# Fitting a helical minibinder to Darcynin

The surface of Darcynin covered by this binder was built from two neighbouring stretches of the bacterial protein. One was a helix and its lead-in loop, rich in alanine and other nonpolar residues. The other was a helix end and the loop after it, offering glutamates, a leucine and exposed backbone.

Target sequence: MSEPAPSQNITVFMLIKTTPAWLALPPKARFAFFDAHVRPLLAARPQVRLRYFDAEFYTARCTDVMMWETSDQSAYRAIVEELRETLFWDHYFQIVEIVPAVEDAYADHYDQDRIA

Starting binder, 90 residues: SYYEEVVESLRSAKSLEEFVENAVEHLEKAVEKGDKRAISAAKMAAIAEFFYQNPDADMDDVKELLKEIKKELEERVDDKELIDKMFPDN

Folding the sequences together gives this model.
């Protein structure tokens, strides 16, 4: 019995950098922005997970890294389309780079233990 | 900019009732145009200026503010689908 092809997980690292417009917001307004404009997008698409990392301590290239994980790339793209309709995109944050990746594809291909 | 225009309008309000009315007026125009970015900008201007004027407010206060704005907006504009999308209950 040949295996059905499993849905392939993808991890997308979105490197972003705060802008002067973001830094001018009161701190409570920054959290309210995410709660009002970003969290609902994730709530509507629970098959997409987000982890959010502070990067400003280690690099000047970006201030934050958003790590998106999903096996449903169309759901990820829908979230991005909605984010582009908000002040997130190119107003509060510069989108520095988007790096898609597949976890341990090499080890999986050769049926070997993952490094970590 | 449009964002700054909305902020100035909200900053001039002398009561919470006037604040909400001013926000709804800007949102009504944005919803009628179907301009999601303008809707997002006006919504965020309301959030930011509300916190500026009410530094002791919390997230529950903002949720109540947005709920009131949504209710007033629904009475003025027939595009319930766009309003529900841009003002989710959560």
């Amino acid at each position: 019995m040949s295996e059905p092809a499993p849905s392939q997980n993808i991890t997308v690292f979105m490197l972003i950098k705060t802008t002067p417009a973001w830094l001018a917001l009161p701190p409570k307004a920054r959290f309210a922005f995410f709660d009002a404009h970003v969290r609902p997008l994730l709530a509507a698409r629970p098959q997409v997970r987000l982890r959010y990392f502070d990067a400003e301590f280690y690099t000047a290239r970006c201030t934050d890294v958003m790590m998106w994980e999903t096996s449903d790339q169309s759901a990820y793209r829908a979230i991005v389309e909605e984010l582009r309709e908000t002040l997130f995109w190119d107003h509060y944050f510069q989108i520095v780079e988007i790096v898609p990746a597949v976890e341990d594809a090499y080890a999986d291909h050769y049926d070997q233990d993952r490094i970590a | 900019s449009y964002y700054e225009e909305v902020v100035e309008s909200l900053r001039s309000a002398k009561s919470l009732e006037e604040f909400v009315e001013n926000a709804v007026e800007h949102l009504e125009k944005a919803v009628e145009k179907g301009d999601k970015r303008a809707i997002s900008a006006a919504k965020m201007a309301a959030i930011a200026e509300f916190f500026y004027q009410n530094p002791d407010a919390d997230m529950d206060d903002v949720k109540e503010l947005l709920k009131e704005i949504k209710k007033e907006l629904e009475e003025r504009v027939d595009d319930k689908e766009l309003i529900d999308k841009m003002f989710p209950d959560n």

All structures and binding effects here came from computer models, and none should be taken as an experimental result. In each round, a script made replacements in the incumbent, meaning the best design so far, and the variant was compared with it.

## The central helix and the loop beyond it

Round 1 combined K43->Q, A48->G and F51->M in helix 3, the binder's main contact helix, and was predicted to diminish binding. The model could not place the variant reliably. K43 had hydrogen-bonded to the backbone of target A36, A48 had grazed target L25, P26 and A29, and F51 had covered target K28, A29 and A32. Losing a flat aromatic ring could have hurt, as could a helix-loosening glycine.

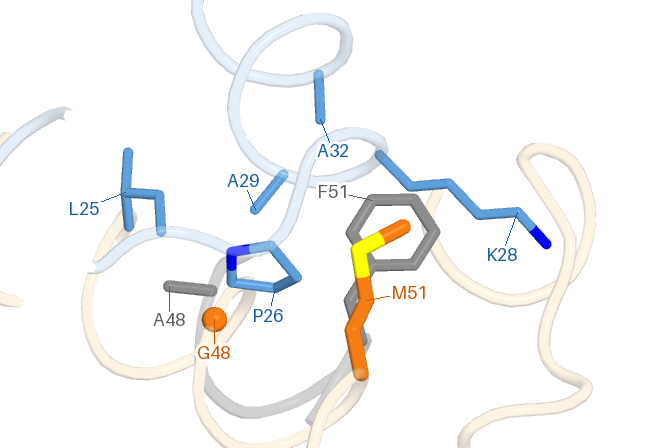
F51->M and A48->G near target L25, P26, K28, A29 and A32, with old side chains gray, new ones orange and target residues blue. The close-ups each come from a single predicted structure, whose polar contacts are dashed; the text goes by what most predictions agree on, which may be fewer bonds.

In round 2, R37->N and A48->R in helix 3, with K85->E in helix 5, were also predicted to diminish binding. No dependable complex emerged. Binder R37 had hydrogen-bonded to the backbone of target R84, T86 and W89, a span probably beyond asparagine. The other replacements were suspects too: one put a bulky charge beside a nonpolar patch, and the other reversed the charge that had paired with target E82.

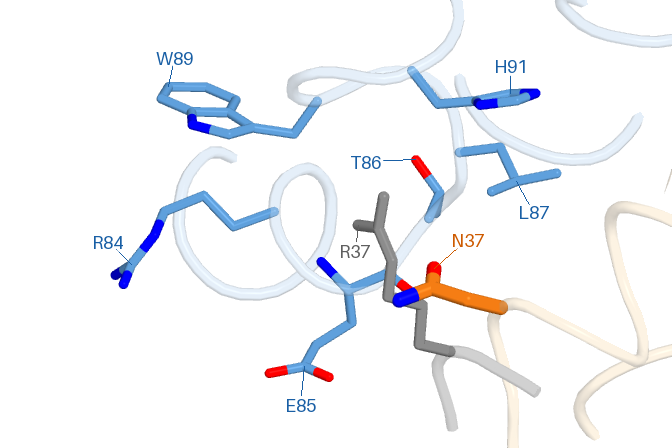
R37->N beside target R84, E85, T86 and W89.

Round 3 tried D56->Q in the loop after helix 3 and N90->G at the binder's C-terminus, leaving predicted binding essentially unchanged. Glutamine brushed target K28 just as aspartate had, while glycine gave up a faint contact with target D35. Neither position seemed to contribute much.

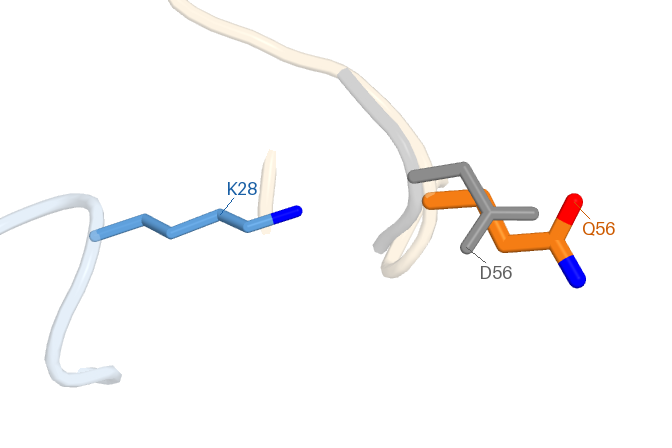
D56->Q next to target K28.

The helix 3 pair of round 4, S40->N and I47->W, was predicted to diminish binding. S40 had hydrogen-bonded to target H37 and rested against target T86, while I47 had lightly met target A32 and A36. Both new side chains were larger, so crowding could explain why the model found no convincing fit. The starting design remained the incumbent.

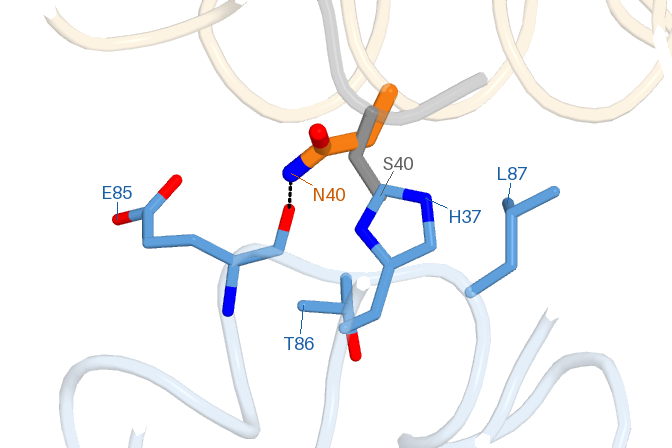
S40->N among target H37, E85, T86 and L87.

## The rim of the interface and the target's loops

Round 5 brought Y3->E in helix 1, V24->A in helix 2 and D58->S in the loop before helix 4, which together were predicted to boost binding. Tyrosine had leaned on target L87, whereas glutamate only skimmed target H91 and Y92. Positions 24 and 58 made no lasting contact before or after.

Elsewhere, binder I47 settled against target A32, F51 against target P26, and M59 against target F31 instead of D35. Binder K43 lost its hydrogen bond to target A36. The gain may have come from this closer nonpolar fit, though no single replacement could claim it. All three were carried forward.

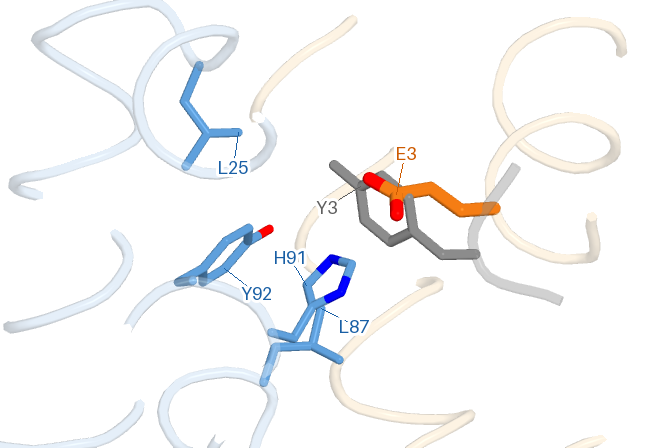
Y3->E near target L25, L87, H91 and Y92.

For Y52->K in helix 3 and V62->N in helix 4, tested in round 6, the model predicted a large boost in binding, and the variant became the incumbent. The contacts did not explain why. Lysine kept tyrosine's contact with target P26 but lost its hydrogen bond to the backbone of target A24. Asparagine, like valine, only grazed target A32, and the salt bridge from binder K85 to target E82 disappeared.

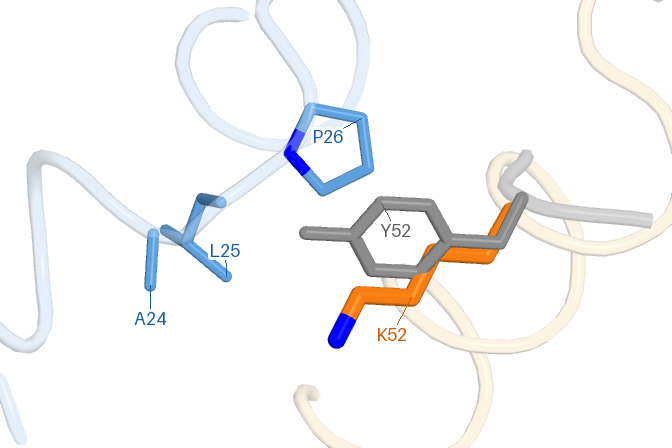
Y52->K beside target A24, L25 and P26.

Round 7 paired R37->L with the reversal K52->Y, both in helix 3, and was predicted to diminish binding sharply. The binder no longer had a credible placement. R37 had been bonding to the target's 84–89 backbone while lying against target E85, and a leucine side chain cannot donate hydrogen bonds. Restoring tyrosine beside target P26 may also have undone some of the previous gain.

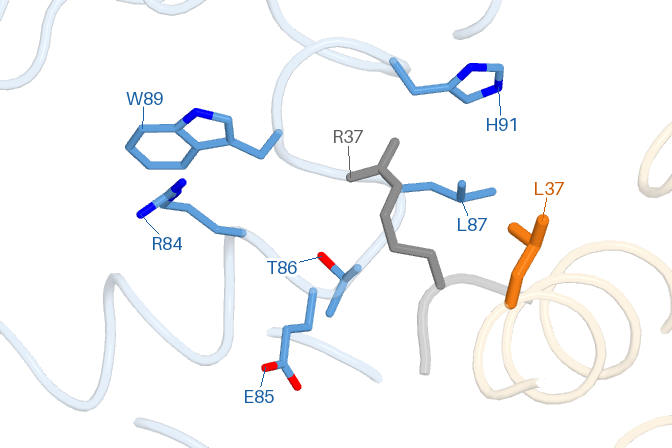
R37->L overlaid on the earlier design's pose, near target R84, E85, T86 and W89.

A similarly steep drop in binding was predicted in round 8, for E3->A in helix 1 with R37->H and K52->M in helix 3. Again the docking was uncertain. E3 had only brushed target L87, and methionine could plausibly have covered target P26 as lysine did. That made position 37 the likeliest cause, since histidine can donate hydrogen bonds but lacks arginine's reach.

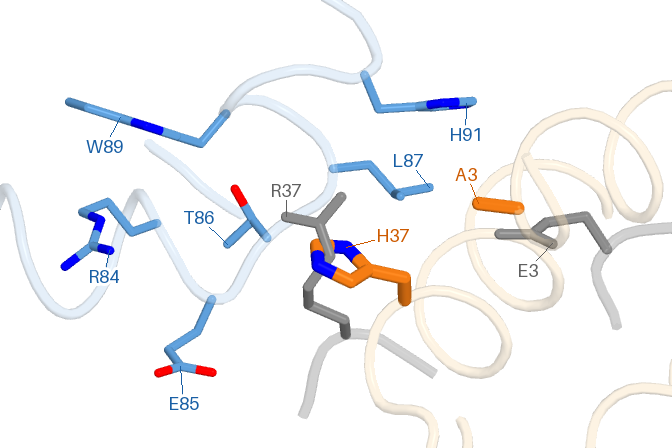
R37->H and E3->A around target R84, T86, L87, W89 and H91.

Round 9 put A41->L in helix 3 and P55->A in the following loop, and was predicted to diminish binding greatly. No reliable arrangement was found. A41 had sat directly against target L87, where a branched side chain may not have fitted. P55 had made only slight contact with target K28, but its rigid ring could have helped shape the loop.

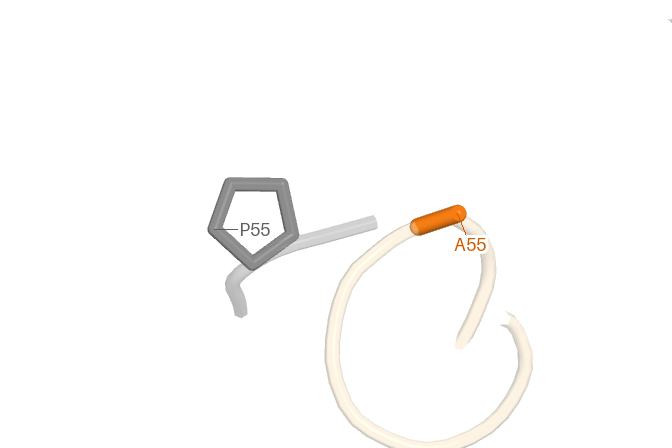
P55->A overlaid on the earlier design's pose, with no target residue close enough to be drawn.

The reversals of round 10, E3->Y in helix 1 and S58->D in the loop, were predicted to diminish binding. Tyrosine regained firm contact with target L87, and binder M44 gained contact with target A29. However, aspartate lost serine's light touch on target K28, and binder M59 also came away from that lysine. At least one of E3 and S58 therefore seemed useful, despite their meagre contacts.

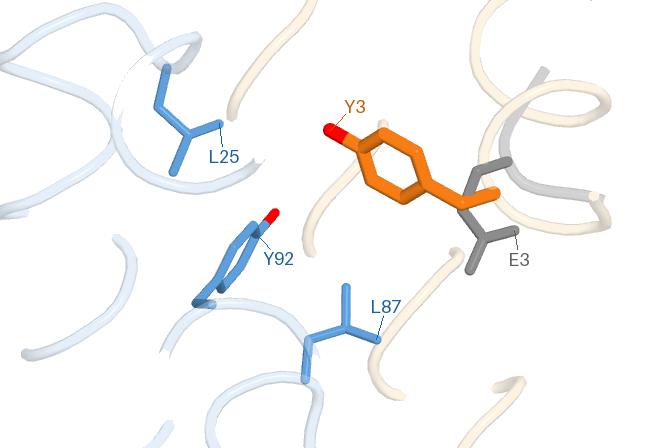
E3->Y near target L25, L87 and Y92.

## Along the contact face of helix 3

In round 11, K36->R and I47->R in helix 3 were predicted to diminish binding severely. The model could not settle on a complex. K36 had lain against target E85, and arginine at least preserved its charge. I47 had rested on target A29, so the more probable problem was a long, charged side chain facing alanines that could not compensate it.

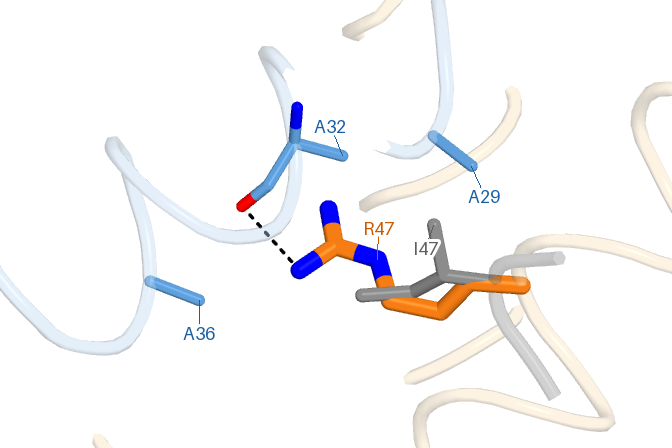
I47->R facing target A29, A32 and A36.

Round 12 joined K43->S in helix 3 with M86->F in helix 5, and a boost in binding was predicted. Lysine had merely leaned on target H37, whereas serine hydrogen-bonded to it, joining binder S40. Methionine had made no persistent contact, while phenylalanine lightly touched target A36, H37, E85 and T86. A short hydroxyl side chain and a nearby ring may have fitted around the histidine better, though their contributions were not separated. Both entered the incumbent.

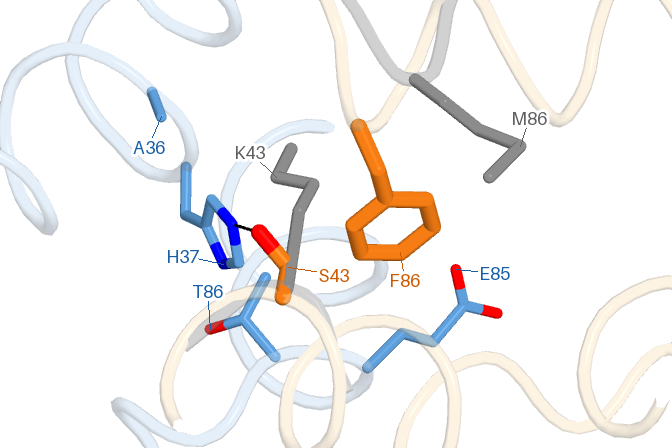
K43->S and M86->F around target A36, H37, E85 and T86.

Predicted binding held about level in round 13, with K52->E in helix 3, D61->E in helix 4 and V77->S in a loop. Glutamate 52 lay against target P26 as lysine had, and the other two positions stayed clear of the target. The contact with proline apparently needed no positive charge. The incumbent stayed.

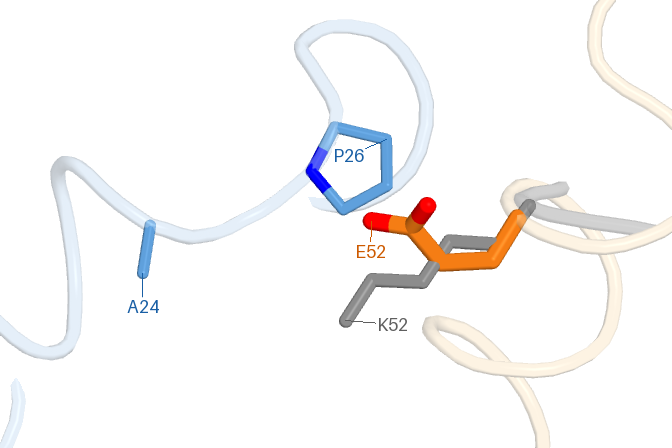
K52->E beside target A24 and P26.

Round 14, with A41->R in helix 3 and I69->V in helix 4, was predicted to diminish binding. Arginine still touched target L87, and position 69 remained outside the interface. Binder F86 pressed closer to target H37, but S40 and S43 lost their hydrogen bonds to it. The larger residue at 41 may have nudged the helix out of position, although valine could also have altered the binder's own packing.

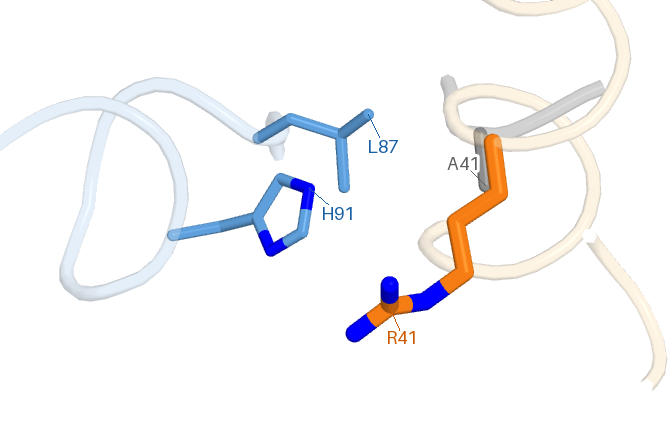
A41->R near target L87 and H91.

Round 15 combined K33->A in helix 2 with K52->E in helix 3 and made no real difference to predicted binding. Position 33 was off the interface in both forms, and glutamate again kept the contact with target P26. This supported the idea that the side chain's carbon stem mattered more there than its charge. Neither replacement was kept.

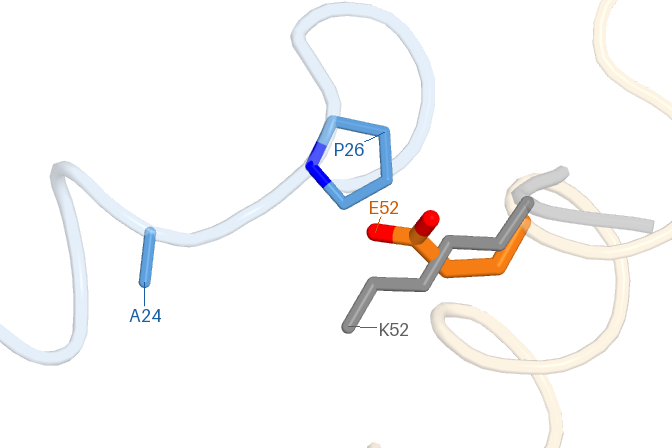
K52->E next to target A24 and P26.

R37->Q in helix 3 and A57->K in the following loop, the replacements of round 16, were predicted to diminish binding. Glutamine still lay against target E85 and bonded to the backbone of target R84, but lost the hydrogen bonds to target T86 and W89 and the backbone link to target E85. Position 57 kept its backbone hydrogen bond to target K28, and binder P55 gained one. The thinner network at position 37 was thus the most direct explanation.

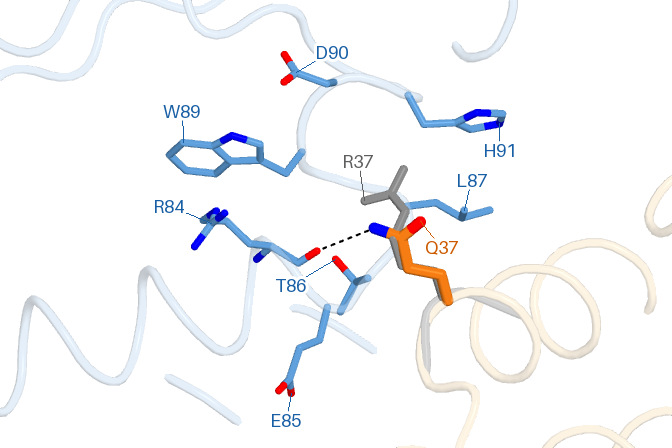
R37->Q beside target R84, E85, T86 and W89.

Round 17 made S40->M and S43->T in helix 3, for which the model predicted greatly diminished binding. The variant could not be docked with any certainty. Both serines had hydrogen-bonded to target H37, and S40 had also touched target T86 and bonded to the backbone of target L87. Methionine removed that hydroxyl and added bulk. Threonine kept its hydroxyl, but its extra methyl may have crowded the site.

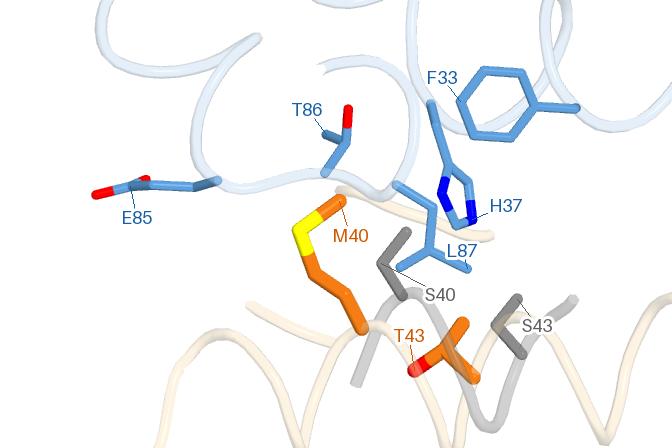
S40->M and S43->T overlaid on the earlier design's pose, near target F33, H37, T86 and L87.

## The whole interface

The best design overall came from round 12 and carried Y3->E, V24->A, K43->S, Y52->K, D58->S, V62->N and M86->F. It was predicted to bind far better than the start, with a confidently modelled interface.

Final sequence: SYEEEVVESLRSAKSLEEFVENAAEHLEKAVEKGDKRAISAASMAAIAEFFKQNPDASMDDNKELLKEIKKELEERVDDKELIDKFFPDN

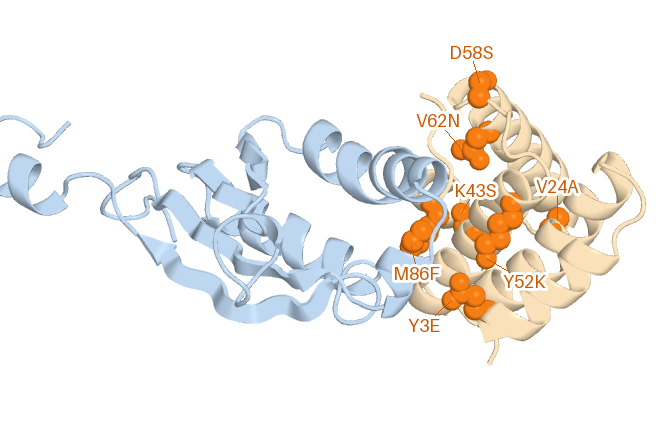
The final complex, with the target pale blue, the binder pale orange and side chains that differ from the start as orange spheres.

Every round changed several residues, so preferences at single positions remained inferences. The predictions most consistently favored arginine at binder position 37, reaching the backbone of target R84, T86 and W89. Every variant with asparagine, leucine, histidine or glutamine there fared worse. Nearby, binder K36 and K85 formed salt bridges with target E85.

In the middle of helix 3, the predictions favored small residues: serines at 40 and 43 to hydrogen-bond with target H37, and alanine at 41 against target L87. Binder F86 lay at the edge of this cluster.

The rest of the favored face was largely nonpolar. Binder M44, never varied, covered target L25, F33, L87 and Y92, while binder I47, F51 and M59 covered the target from P26 to A32. At binder position 52, lysine and glutamate served about equally against target P26.

The modelled outcomes argued against shortening R37, enlarging positions 40 and 41, or placing bulky or charged side chains opposite the target's alanines.